User: A cysteine from the heme-attachment motif lies in the site I want to understand, on cytochrome c from a Saprospiraceae bacterium. The binder is a nanobody.

Target: MHSKFKSGIGVLVVLLFMISCGEKKKSVNVGKVVYTQNCQLCHGVDGKLGLNGSKDLTKSELTLSQRIEIISNGKNAMTPFRNILSKKEIEAVAGYTLTLVQQK

Starting nanobody: QVQLQESGGGLVQAGGSLRLSCAASGSGITVNIMGWYRQAPGKLRELVAAIDTSGKTDYADSVKGRFTISRDNAKNTVYLQMNSLKAEDTAVYYCNALIRVRGRGGLYWGQGTQVTVSS

In silico complex, binder last:
Amino acid sequence: MHSKFKSGIGVLVVLLFMISCGEKKKSVNVGKVVYTQNCQLCHGVDGKLGLNGSKDLTKSELTLSQRIEIISNGKNAMTPFRNILSKKEIEAVAGYTLTLVQQK
Amino acid sequence: QVQLQESGGGLVQAGGSLRLSCAASGSGITVNIMGWYRQAPGKLRELVAAIDTSGKTDYADSVKGRFTISRDNAKNTVYLQMNSLKAEDTAVYYCNALIRVRGRGGLYWGQGTQVTVSS
């Protein structure tokens, strides 16, 4: 009767698969969504727009931690997002902006 | 307190025109960059056009040459002139702005106005 997919093995594979897929896909989507809704107005779709004196994100050499700091606390004309976005949203969008740098 | 109010949406035939307006109101506000987003059913909200206080603009590629953003700084109002409308332009259009209230900045959204383009 255990020819029905050796129940123990099947359950473990399903759990591992679900955990992996959800975590990775969720993180990438959140960063882009947050960017579109909160950052794109000034920085443009590709990070190159200089509206309101904003910096070209594709040329930034800032680390992930430095990006998180600037997004959280603001810098110059850039408004602080600490009270607008959650910590996880700030981390996600900071990570997304790193993907804009590799456009050569 | 702070309010962005869109107007000018409606039903229009393909090839037609509409003009959207969005006025920012509130005590003690300073309005900075303003823009228009749109969201079609089942799709993510996308930027359509943006304009800063100096009048510098940016547009989505899909609307370049057909849409024009403008602003009246004295009225804290942004406009979107939409010409040569296509069925693909059907969406809810949202006003978005960076607004400081007594020096404290934040991003604000309007309630949205429906634009429907029929063929």

How do the two meet?

Reply: Every structure here is predicted, and every binding outcome is inferred from those models, not measured. Numbering runs sequentially along each chain, without an antibody scheme.

That cysteine is target C42, and the binder's I33 in CDR1 rests against it and target L41 and L51. Binder N32 and D52 hydrogen-bond to target N52, while D52, K56 and D58 in CDR2 lie along target L51 and L49. Framework residues Y37, L47 and W109 meet the target helix at T36, Q40 and Q37, and L107 in CDR3 covers target N38 and F81.

User: What does N96→T do in the binder's CDR3?

Reply: Predicted binding is about the same. Asparagine only grazes target Q37 and L41. Threonine packs against L41, but binder L107 loses its contacts with target N38 and F81. The starting design remains the incumbent, the best so far.

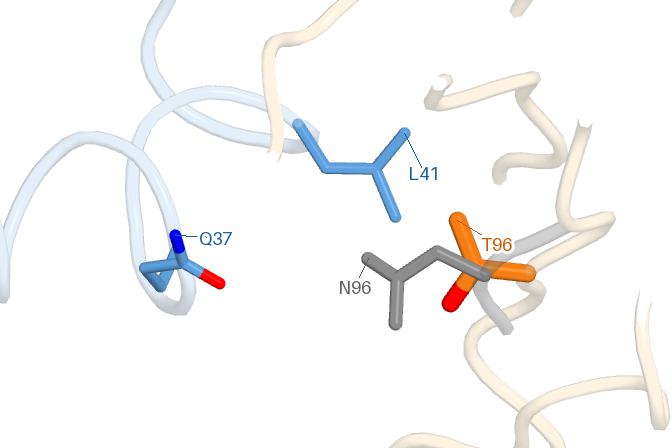
N96→T beside target Q37 and L41, with the old side chain gray, the new one orange and target residues blue. The close-ups each come from a single predicted structure, whose polar contacts are dashed; the text goes by what most predictions agree on, which may be fewer bonds.

User: And T57→I in CDR2?

Reply: It ties with the incumbent in silico. Either side chain merely brushes target L51. Hydrogen bonds appear from binder K56 to the target's L49 backbone and from the binder's G105 backbone to target T79, without a net benefit.

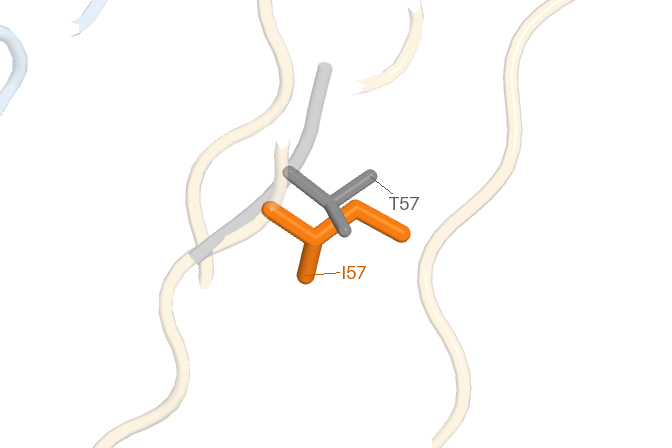
Close-up of T57→I.

User: How does D52→T fare?

Reply: Predicted binding hardly changes. The CDR2 aspartate lies against target L51 and bonds to the backbone of target N52. The threonine variant cannot be placed reliably, so contacts do not explain the tie.

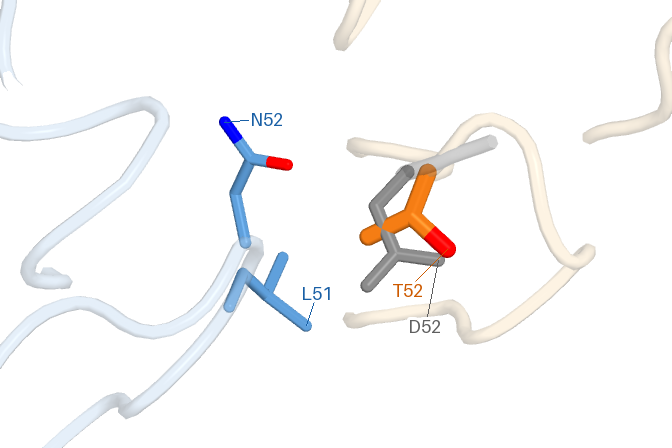
D52→T with target L51 and N52.

User: What about I33→L, next to the cysteine?

Reply: This mutation is predicted to impair binding. Isoleucine fits against target L41, C42 and L51, whereas the leucine variant has no dependable pose. The two are isomers, which suggests that side-chain branching matters here.

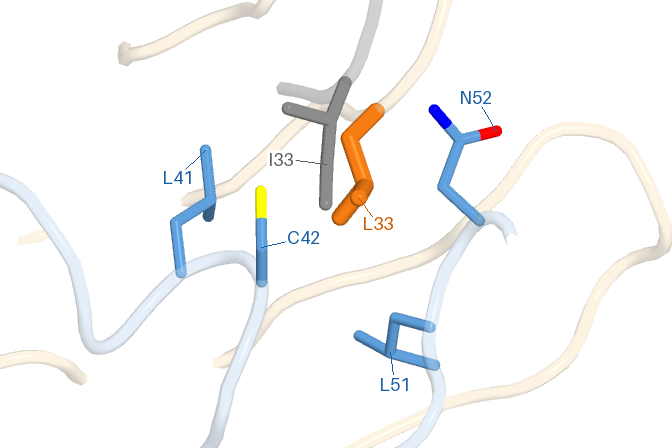
I33→L with target L41, C42, L51 and N52.

User: What happens with N96→Y?

Reply: It underperforms in silico. Asparagine's light touch on target Q37 and L41 gives way to an uncertain binding mode. A rigid aromatic ring may fit poorly against this helix.

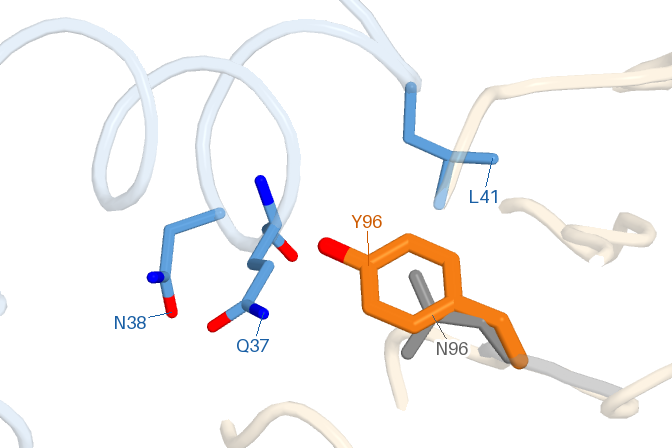
N96→Y laid onto the earlier design's pose, with target Q37, N38 and L41.

User: And K56→M in CDR2?

Reply: Predicted binding holds level. Methionine leans on target L51 as lysine does, probably standing in for the lysine's hydrocarbon stem.

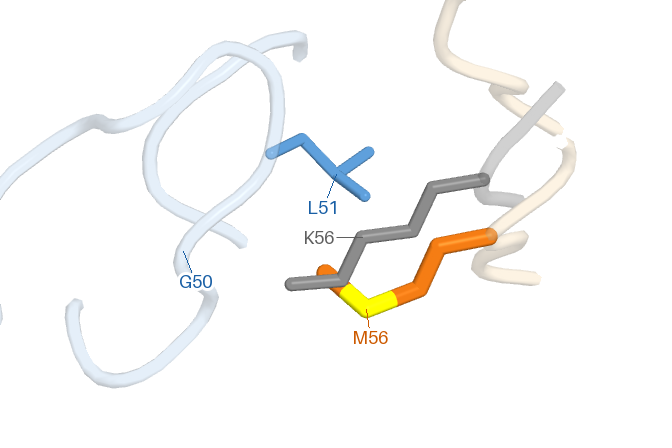
K56→M with target G50 and L51.

User: What does the trial of A50→F show?

Reply: Predicted binding is weaker. This CDR2 alanine just reaches target L41 and L51, and with phenylalanine the complex is not modelled confidently. The ring may need more room than is available.

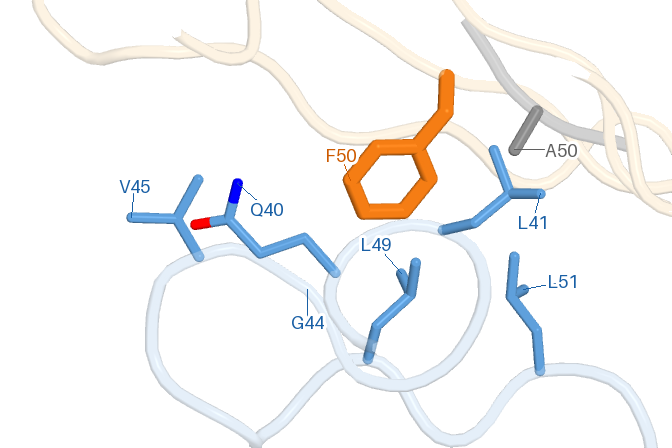
A50→F with target Q40, L41, G44, V45, L49 and L51.

User: How about T53→S?

Reply: It makes no clear difference in silico. The CDR2 threonine has no consistent target contact in this design, and the serine variant's placement is too uncertain to interpret. The starting design is still the incumbent.

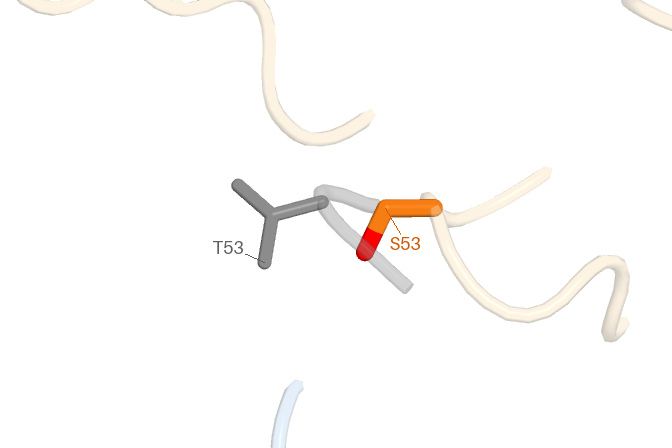
Close-up of T53→S.

User: What about L98→Q in CDR3?

Reply: Predicted binding is stronger, and this becomes the incumbent. Leucine skims target N52 and T79, while glutamine hydrogen-bonds to the backbone of target A77. An amide plausibly suits this loop's exposed backbone better than a hydrocarbon does. Contacts around target N52 also shift: binder I33 and D52 now pack against it, and the binder's T53 backbone bonds to it as N32 lets go.

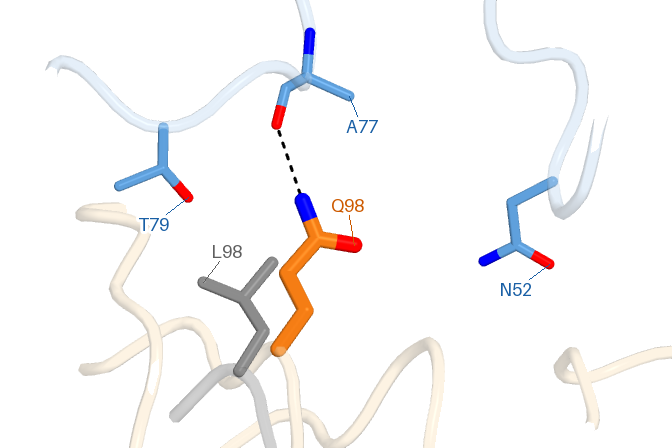
L98→Q with target N52, A77 and T79.

User: And I33→V?

Reply: It outperforms the incumbent in silico by a wide margin and is carried forward with Q98. Valine touches the same target residues as isoleucine, L41, C42, L51 and N52, so the contacts alone do not explain the gain. Keeping the beta branch while shedding a carbon may allow a closer fit, which would also agree with leucine's poor showing.

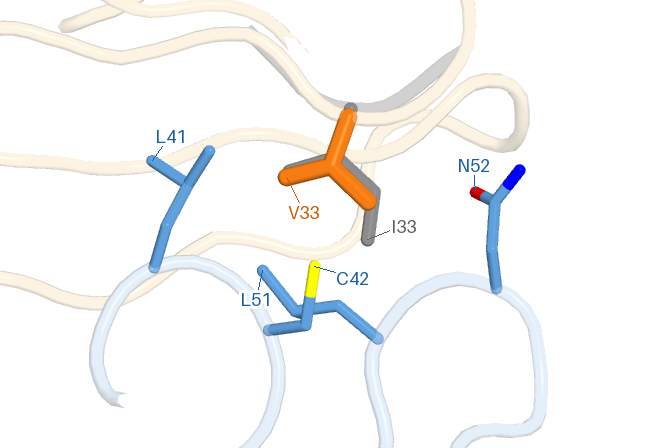
I33→V with target L41, C42, L51 and N52.

User: What does T53→H do?

Reply: It is predicted to impair binding. Threonine now bonds to target N52 through both backbone and side chain. Histidine keeps a side-chain bond but loses the backbone one, and a new contact between binder N32 and target N52 apparently fails to compensate.

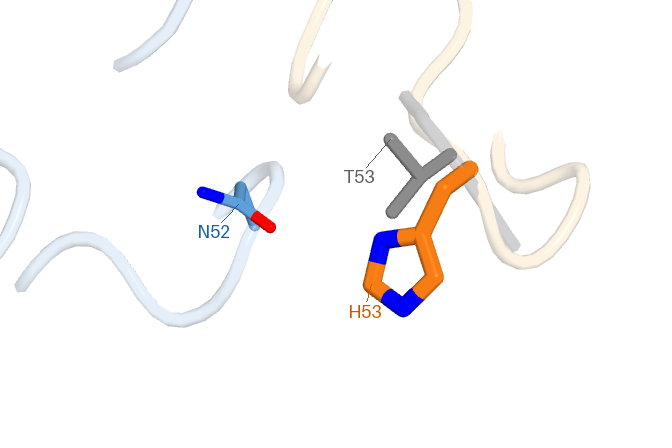
T53→H with target N52.

User: How does N96→R fare?

Reply: This mutation is predicted to improve binding, and it joins V33 and Q98 in the incumbent. Where asparagine hardly reaches target Q37 and L41, arginine hydrogen-bonds to the Q37 backbone and to target N38. Its flexible length and donor-rich tip seem to supply what threonine and tyrosine cannot.

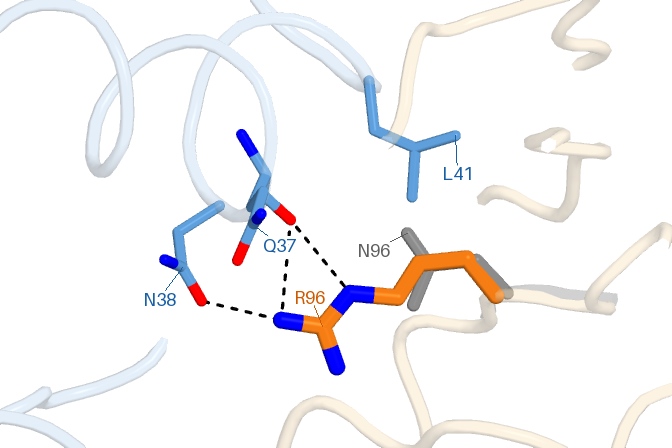
N96→R with target Q37, N38 and L41.

User: And D58→G in CDR2?

Reply: Predicted binding is essentially unchanged, so aspartate stays. Glycine gives up most of the contact with target L49, and binder T53 loses its bonds to target N52. Binder R96 gains packing against target L41, which may offset those losses.

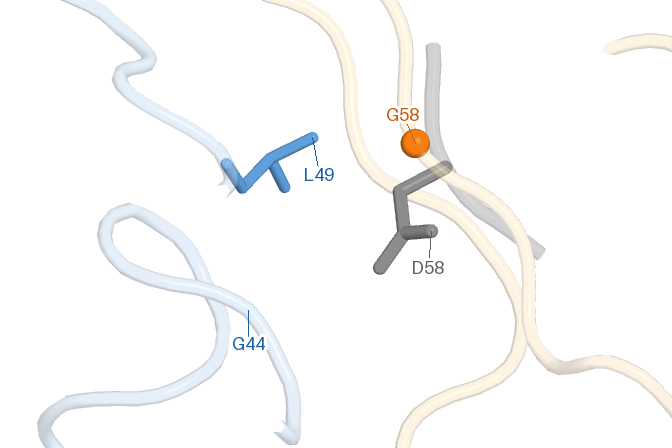
D58→G with target G44 and L49.

User: What about G35→E in CDR1?

Reply: Predicted binding is far weaker. Glycine sits just within reach of target L41, and the glutamate variant finds no reliable pose. Forcing bulk and charge against that leucine is a likely cause.

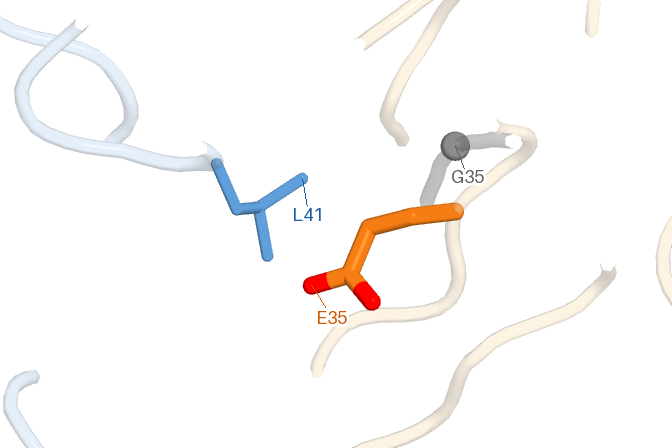
G35→E with target L41.

User: What comes of K56→R?

Reply: The two perform alike in silico, and lysine stays. It already rests on target L51 and bonds to the target's L49 backbone. Arginine does both and also bonds to the backbone of target G50, so an extra hydrogen bond need not bring a gain.

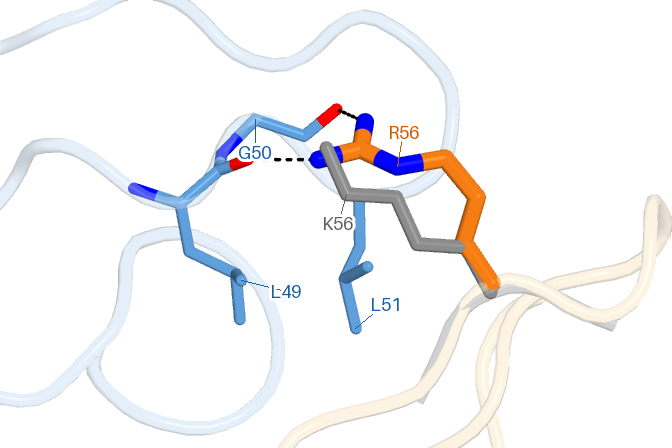
K56→R with target L49, G50 and L51.

User: And R96→M?

Reply: It underperforms the incumbent in silico. Methionine trades arginine's bonds to target Q37 and N38 for packing against target L41. Both side chains are long and flexible, so the polar tip appears to be what counts.

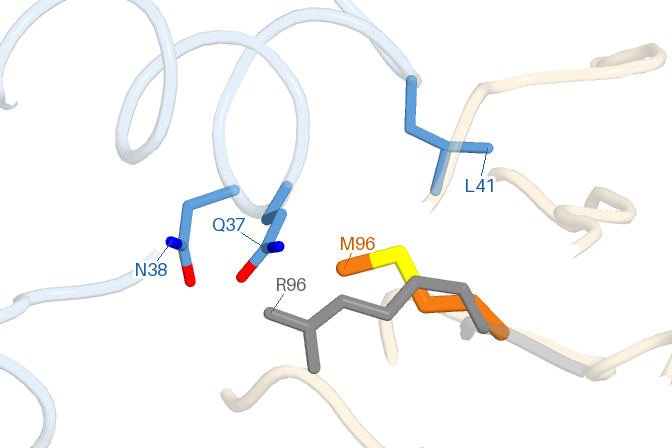
R96→M with target Q37, N38 and L41.

User: What does A50→F do in the present incumbent?

Reply: Again, predicted binding is weaker. Alanine's faint contacts with target L41 and L51 give way to a ring packed against L41, while binder L47 loses its own contact with that residue. The ring may be crowding out a useful neighbor.

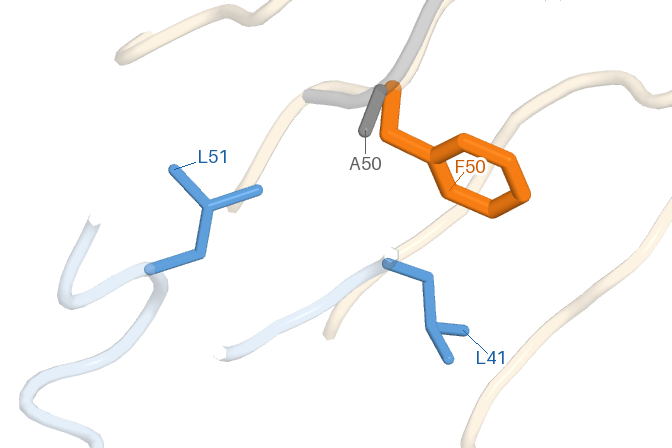
A50→F with target L41 and L51.

User: How about D58→V?

Reply: It is predicted to impair binding severely. Valine meets target L49 as aspartate does, but binder L47 comes away from target L41. That hardly explains so large a drop. Since glycine is tolerated, valine's branched, nonpolar shape is a likelier cause than the missing charge.

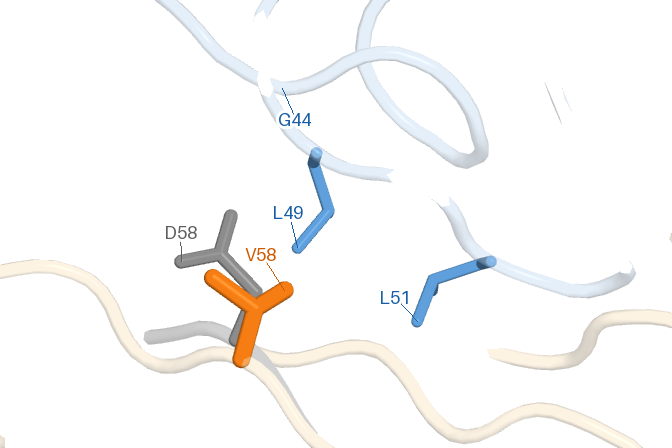
D58→V with target G44, L49 and L51.

User: And T53→M?

Reply: The variant underperforms in silico. Threonine packs against target N52 and hydrogen-bonds to it, whereas methionine makes no lasting target contact, although binder N32 comes to touch N52. A small polar residue seems to suit this spot.

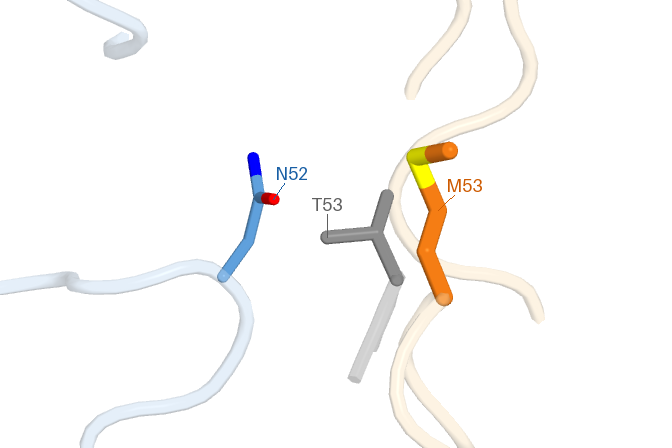
T53→M with target N52.

User: Which design is best overall?

Reply: The one carrying I33→V + N96→R + L98→Q. Its predicted binding is far stronger than the starting design's, and its interface is modelled with confidence.

Final nanobody: QVQLQESGGGLVQAGGSLRLSCAASGSGITVNVMGWYRQAPGKLRELVAAIDTSGKTDYADSVKGRFTISRDNAKNTVYLQMNSLKAEDTAVYYCRAQIRVRGRGGLYWGQGTQVTVSS

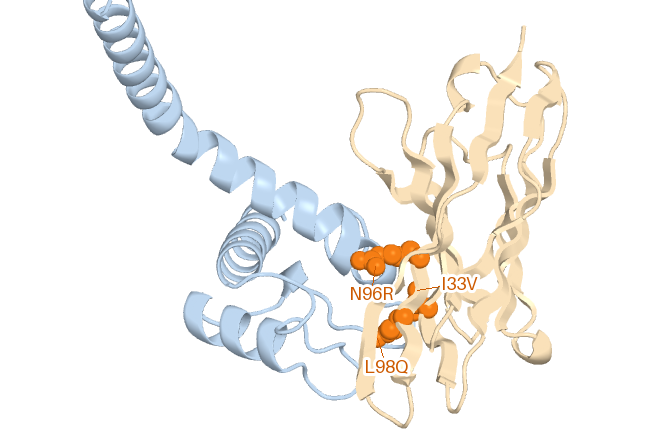
The final complex, with the target pale blue, the binder pale orange and the side chains that differ from the start as orange spheres.

User: So what does this target want from a binder?

Reply: The predictions favor a compact hydrophobic center with hydrogen bonds around it. At binder position 33, valine is the best residue tried against target L41, C42, L51 and N52. In CDR3, they favor long hydrogen-bond donors: arginine at 96 for target Q37 and N38, and glutamine at 98 for the target's A77 backbone.

In CDR2, a small polar residue at 53 works beside D52 to hold target N52, and position 56 accepts lysine, arginine or methionine along target L51. Binder Y37 and L47 line the target helix and L107 covers target N38 and F81, though no trial tests substitutes for them.

The predictions argue against leucine at binder position 33, histidine or methionine at 53, and tyrosine or methionine at 96. They also favor leaving A50 small near target L41 and, above all, avoiding glutamate at binder position 35 and valine at 58.